# A nanobody interface with TolA, swap by swap

The target was the cell envelope integrity protein TolA from Enterobacterales.

Target sequence: MRILIFVVLLLSGCAAPKHPRNHVNVPPPPVVTDLHSYIVGINYAITTQLFDADTYAGKTCDVRLDLDEKGQLTGLHVLTGDPSLCTAASDAVRNAKLPAPPSQEINKMLMHPVLHFAPEK

Starting nanobody, numbered sequentially like the target: QLQLVETGGGLVKPGGSLRLSCVVSGFTFSNYIMAWVRQAPGKELEWVSSISSDDGKTYYEDSVKGRFTISTDNAKNTLYLQMSSLKPEDTAVYYCARITIIILGGKDPGLHWGQGTQVTVSS

Folding the sequences together gives this model.
Amino acid sequence: MRILIFVVLLLSGCAAPKHPRNHVNVPPPPVVTDLHSYIVGINYAITTQLFDADTYAGKTCDVRLDLDEKGQLTGLHVLTGDPSLCTAASDAVRNAKLPAPPSQEINKMLMHPVLHFAPEK
Amino acid sequence: QLQLVETGGGLVKPGGSLRLSCVVSGFTFSNYIMAWVRQAPGKELEWVSSISSDDGKTYYEDSVKGRFTISTDNAKNTLYLQMSSLKPEDTAVYYCARITIIILGGKDPGLHWGQGTQVTVSS
């Protein structure tokens, strides 16, 4: 019975707060080998830095990045969207550890990608 | 829904020309980079050319520079690839693509592309 009480308390603690640190057991980033896994890797790197994303549910933001030949951020341009989400999205991108592109060809294709932020409810 | 429909492929002799078209519905080009990619038999997808619909800047893979021209007609929601001086190495299925990475959309964070159009350059 006392073991069940401790388990219930742990579940309640994990379910209540909308904290950015609820990623204690974050899985490893995807292995980037092709175009699709590179896009998934970019999404993973940014979403792990976008805190309290559900507070922006239903809002959108479009941001264009400039990336160098190593896939690292050299420029960031907000195009349109909700001001509060766009600020949070820009901060998430600047803090993200972006993956290296898997090839020079994919790098050239995605040197200036548009990110569409659309947090769901 | 997003739809991209490529047309204009065909069989052409070396040195010939083709114009590919991509009619897009379900979104406008504004704020997106549109691209042509291609896949030759047994090879990976290769980026060919991109255009930013906001400022009209164009980008080309080195082997197509000076031979291919990417353009848009925003009023018709149509992307074009004018190909000239075609070589056998240009033989591929050509795809029109929207370059957008969807963050926290709950669905596919990847690219959207059409069904492709076959270009065959042969004697």

All structures and binding outcomes here were computed, and none was checked by experiment.

## CDR3 and the CDR1 edge

The first mutant, Asp108→Ile in the nanobody's CDR3, had weaker predicted binding than the start. The aspartate had only grazed TolA His36, yet with isoleucine the complex could not be modelled reliably. So faint a contact did not explain the loss.

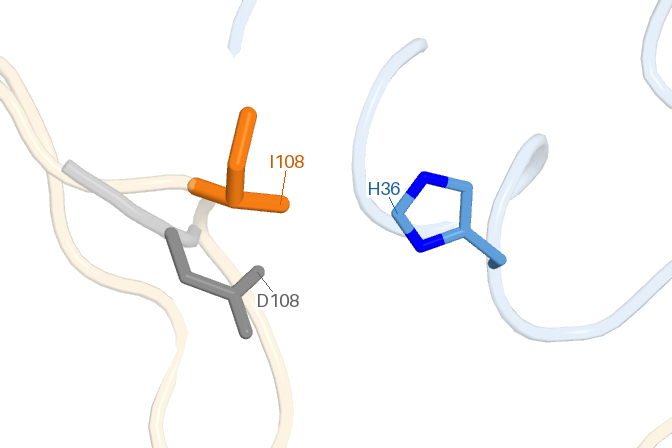
Asp108→Ile near TolA His36, with the old side chain in gray, the new one in orange and target residues in blue. Only one of the repeated predictions is pictured each time, with dashes for its possible hydrogen bonds; the text goes by what most predictions agree on, which may be fewer bonds.

Leu104→Gly, also in CDR3, improved predicted binding and became the current lead. Leucine had rested against TolA Thr47, Leu50 and Pro119, whereas glycine made a main-chain hydrogen bond with TolA Glu120. In CDR1, Asn31 gained a hydrogen bond to TolA Asp62, and Ile33 met TolA Pro113. Glycine's small size and flexibility may have let the loop settle more comfortably.

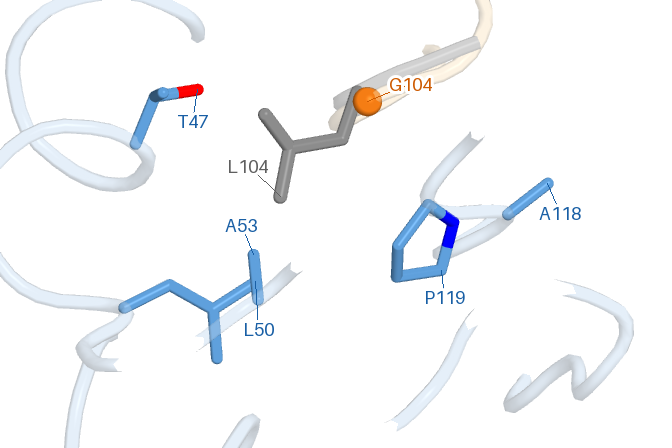
Leu104→Gly among TolA Thr47, Leu50, Ala53, Ala118 and Pro119.

With Asn31→Asp in CDR1, predicted binding was reduced. The hydrogen bond to TolA Asp62 disappeared, leaving only glancing contact with TolA Leu79 and Val114. The nanobody shifted, and its Asp55 lost a salt bridge to TolA Arg64. Repulsion between the new carboxylate and TolA Asp62 was a plausible cause.

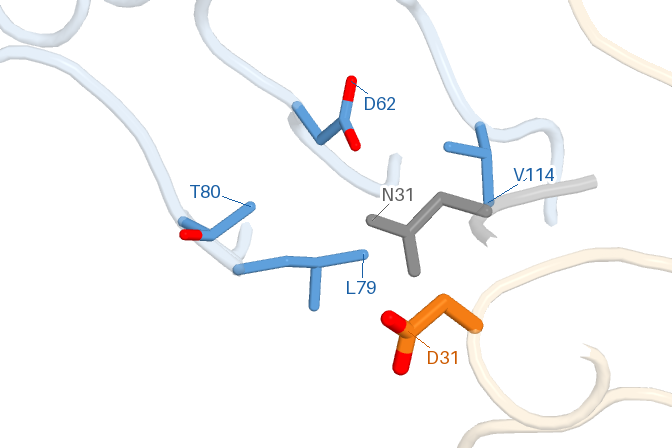
Asn31→Asp beside TolA Asp62, Leu79, Thr80 and Val114.

Gly105→Arg in CDR3 left predicted binding about the same. Where glycine had merely brushed TolA Ala118 and Glu120, arginine lay against both and formed a salt bridge with the glutamate. However, nanobody Gly104 lost its main-chain bond to that same residue, so the gains and the loss may have cancelled. The swap was not kept.

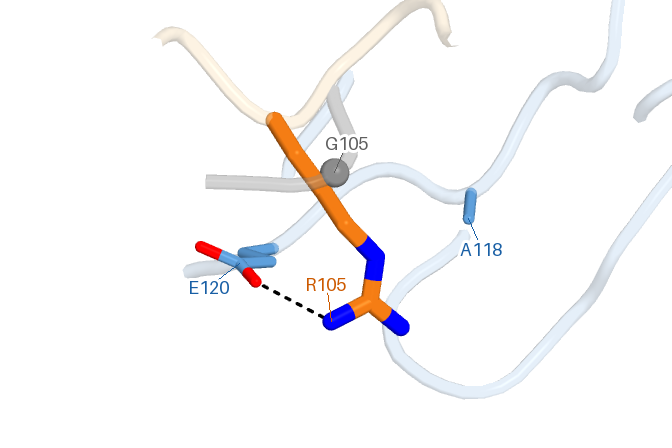
Gly105→Arg with TolA Ala118 and Glu120.

Predicted binding was much weaker for the CDR3 double mutant Gly104→Asp + Leu111→Gly. In the current lead, Gly104 bonded to the backbone of TolA Glu120, and Leu111 covered TolA Leu35 and Ile39. The mutant had no dependable placement on the target. Crowding at 104 or loss of hydrophobic cover at 111 could have been responsible, alone or together.

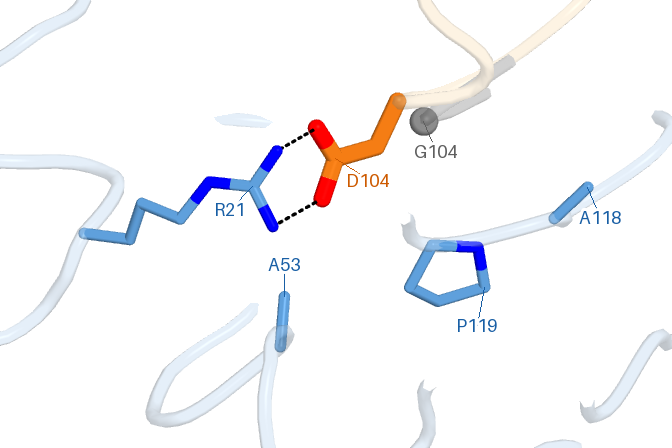
Gly104→Asp with TolA Arg21, Ala53, Ala118 and Pro119.

## The CDR3 strand and its supporting contacts

Ile102→Asn in CDR3 reduced predicted binding. Both residues made the same hydrogen bond from their backbone to TolA Asn43, so the contacts offered no explanation. One possibility was that isoleucine better favored the extended shape of this stretch, which paired with a TolA strand.

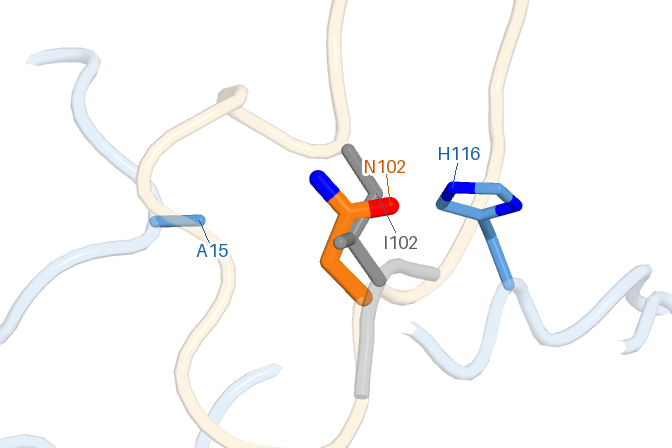
Ile102→Asn with TolA Ala15 and His116.

Combining Asp54→Ser + Ile103→Val, in CDR2 and CDR3, made predicted binding far weaker. Serine gave up the aspartate's salt bridge to TolA Arg64 and its contact with TolA Leu79, and neighboring Asp55 also let go of the arginine. Valine kept the main-chain bonds to TolA His116 and Ala118 and stayed against TolA Ile46 and Phe117. The contacts cast more suspicion on the CDR2 swap, although it was never tried alone.

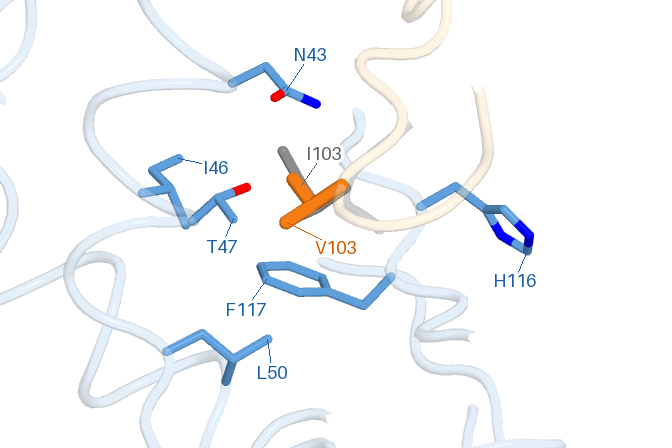
Ile103→Val amid TolA Asn43, Ile46, Thr47, Leu50, His116 and Phe117.

For Asn31→Asp + Ile99→Leu, in CDR1 and CDR3, predicted binding was weaker. Leucine touched TolA Met109 just as isoleucine had, but Asp31 lost the hydrogen bond to TolA Asp62 and found no lasting partner. This echoed the single Asn31→Asp mutant, and leucine did not rescue it.

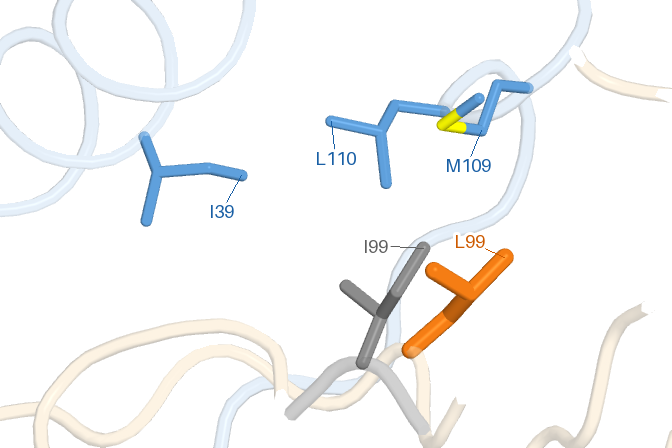
Ile99→Leu near TolA Ile39, Met109 and Leu110.

Gly104→Val sharply reduced predicted binding. The glycine had bonded to the backbone of TolA Glu120, while the valine mutant gave no trustworthy model of the complex. Since leucine had also fared worse than glycine, this point in CDR3 probably needed either very little bulk or a backbone shape that side chains disfavor.

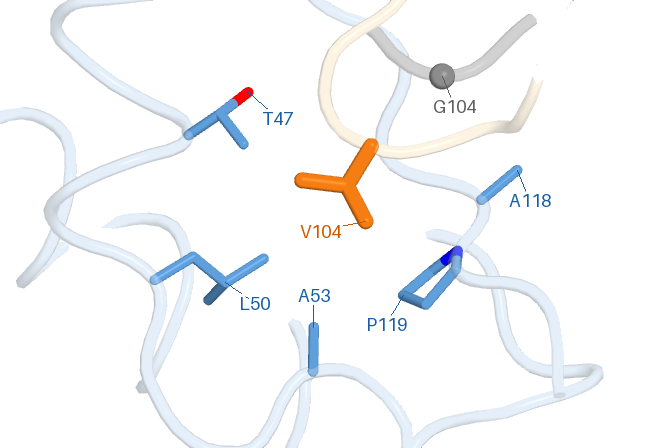
Gly104→Val with TolA Thr47, Leu50, Ala53, Ala118 and Pro119.

The CDR3 pair Ile102→Leu + Ile103→Val gave weaker predicted binding. Leu102 retained the backbone bond to TolA Asn43, and Val103 still paired with TolA His116, though no longer with Ala118. The nanobody moved on the target, separating its Asn31 from TolA Asp62. Neither swap could be singled out as the cause.

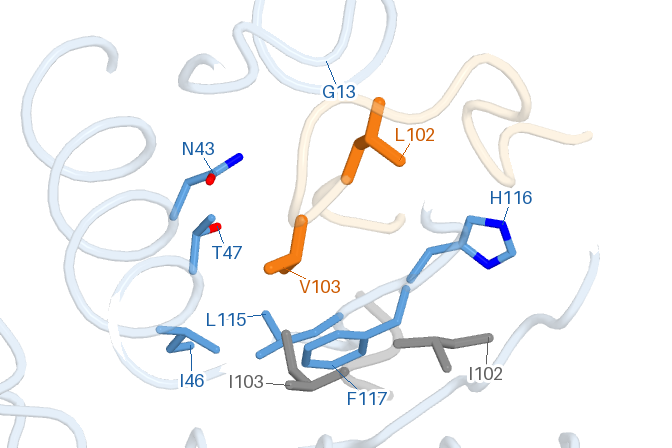
Ile102→Leu + Ile103→Val near TolA Asn43, Ile46, Thr47, Leu115, His116 and Phe117, with the old binder overlaid on the new pose.

## CDR3 along the TolA helix

Lys107→Pro in CDR3 made predicted binding stronger and joined Gly104 in the current lead. Neither lysine nor proline held a persistent contact with the target. The gains came elsewhere: nanobody Glu61 formed a salt bridge with TolA Lys108, Thr100 met TolA His116, and Pro109 met TolA His36. Proline restricts the backbone, so it may have helped by shaping the loop.

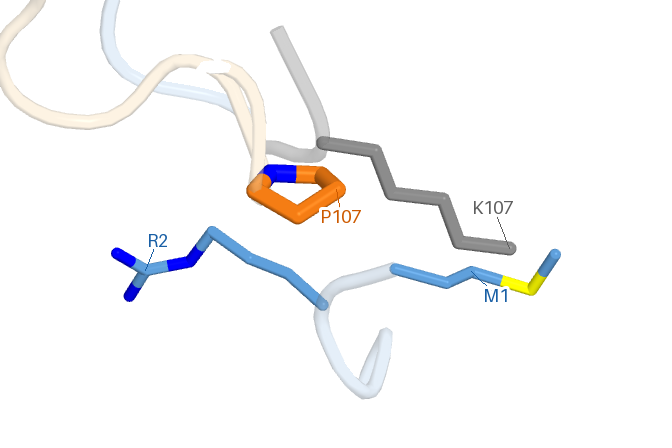
Lys107→Pro with TolA Met1 and Arg2.

With Phe29→Tyr + Gly105→Phe, in CDR1 and CDR3, predicted binding was much stronger, and both swaps entered the current lead. Residue 29 lay against TolA His116 before and after. Residue 105 went from skimming TolA Ala118 and Glu120 to setting an aromatic ring against TolA Val26, Pro27 and Thr47. Nearby, Ile102 gained contact with TolA His116, while Ile103 reached TolA Thr47 and lost its main-chain bond to Ala118. The new nonpolar patch was an attractive explanation, but neither swap was tested separately.

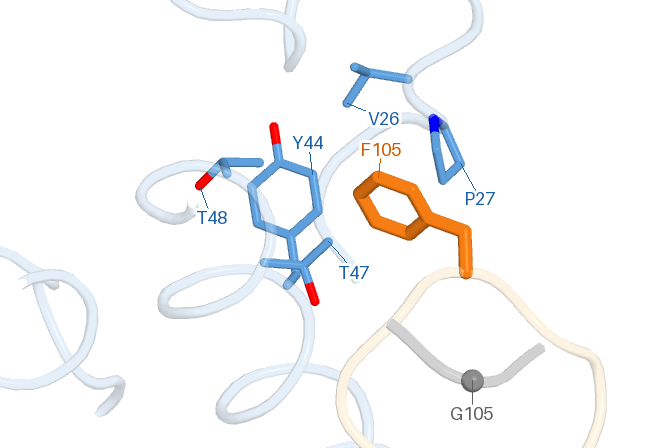
Gly105→Phe with TolA Val26, Pro27, Tyr44, Thr47 and Thr48, with the old binder overlaid on the new pose.

Ile103→Val on its own left predicted binding essentially unchanged. The shorter side chain lost TolA Asn43 and Ile46 but kept Thr47 and the strand from Leu115 to Phe117, including the main-chain bond to His116. This hinted that its partner swaps had caused the earlier losses, though the lead had changed since then. Isoleucine stayed.

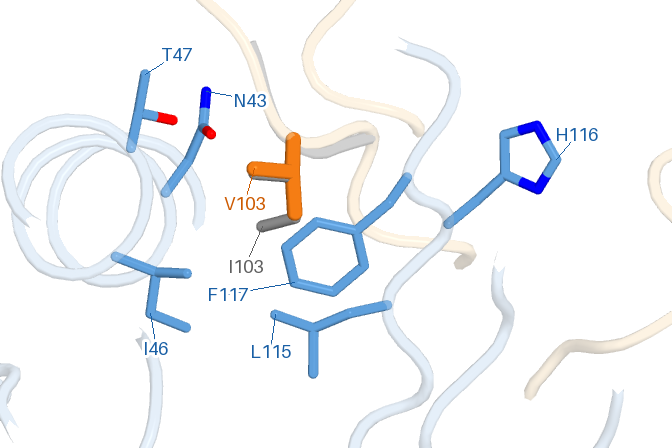
Ile103→Val among TolA Asn43, Ile46, Thr47, Leu115, His116 and Phe117.

## CDR2 and CDR1 beside the TolA strands

Ser52→Tyr in CDR2 made no appreciable difference to predicted binding. Serine had hardly reached TolA Arg64 and His112. Tyrosine leaned on both, touched TolA Val114 and hydrogen-bonded to the His112 backbone. Elsewhere, nanobody Ile33 gained TolA Val114, while Ala35 lost TolA Met109. The added contacts brought no net advantage, and serine was retained.

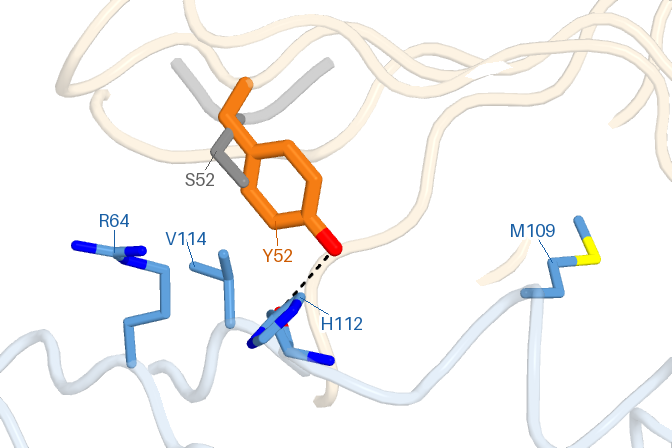
Ser52→Tyr with TolA Arg64, Met109, His112 and Val114.

Ser52→Gln + Ile103→Val also left predicted binding level with the current lead, and was not carried forward. Glutamine added a hydrogen bond to the backbone of TolA His112. Valine lost TolA Asn43, Ile46 and Leu115 while preserving the pairing with His116. Both positions appeared to have some latitude.

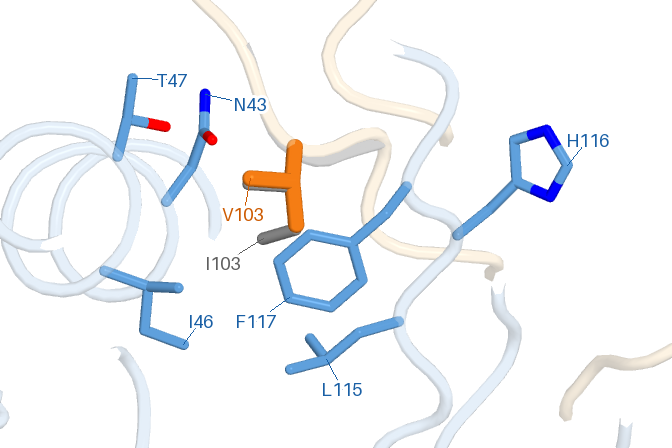
Ile103→Val beside TolA Asn43, Ile46, Thr47, Leu115, His116 and Phe117.

After Tyr32→Pro in CDR1, predicted binding was greatly reduced. Tyrosine had made only marginal contact with TolA Val114, and proline made no stable contact. Its neighbors rearranged: Ser30 gained a hydrogen bond to TolA Asp62, Asn31 stopped resting against that residue, and Ile33 met TolA His112 and Pro113. Proline may have distorted CDR1, or the loop may have missed the ring's internal support.

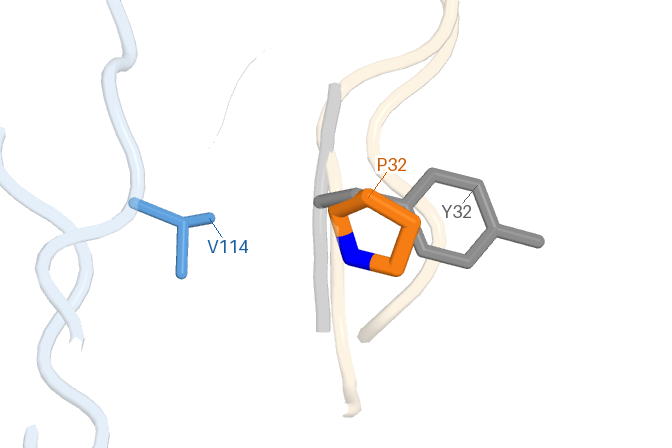
Tyr32→Pro next to TolA Val114.

## The complex as a whole

The best design carried Phe29→Tyr + Leu104→Gly + Gly105→Phe + Lys107→Pro. Its predicted binding was much stronger than that of the start, and its interface was modelled with confidence.

Final sequence: QLQLVETGGGLVKPGGSLRLSCVVSGFTYSNYIMAWVRQAPGKELEWVSSISSDDGKTYYEDSVKGRFTISTDNAKNTLYLQMSSLKPEDTAVYYCARITIIIGFGPDPGLHWGQGTQVTVSS

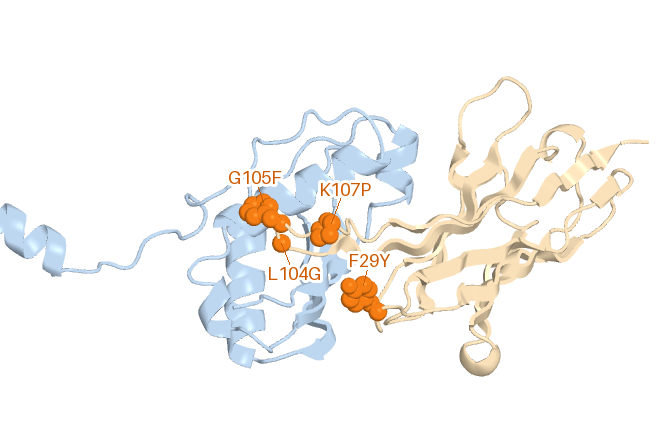
The final complex, with TolA in pale blue, the nanobody in pale orange and the side chains that differ from the start as orange spheres.

The predictions favored a hydrophobic CDR3 strand paired with TolA's strand from Val114 to Phe117. Nanobody Ile101 and Ile103 supplied main-chain hydrogen bonds while their side chains reached the TolA helix from Ile39 to Thr47. Valine was tolerated at 103 in the final background, and isoleucine did better than asparagine at 102. Beyond the strand, the preferred loop had glycine at 104, proline at 107 and phenylalanine at 105, the last introduced together with Tyr29.

Around this core, the favored models placed nonpolar nanobody residues Pro109, Leu111 and Trp113 over the TolA patch of Leu35, His36 and Ile39, and framework Ala35, Val37 and Trp47 against TolA Met109. On the polar flank, they had a neutral hydrogen-bonding side chain at 31 facing TolA Asp62, and acidic ones at 54 and 55 facing TolA Arg64. Larger side chains at nanobody position 52 offered no predicted gain.

The predictions argued against aspartate at nanobody position 31, proline at 32, added bulk at 104 and isoleucine at 108. Less directly, because the evidence came from double mutants, they also favored keeping the charge of Asp54 and the hydrophobic side chain of Leu111.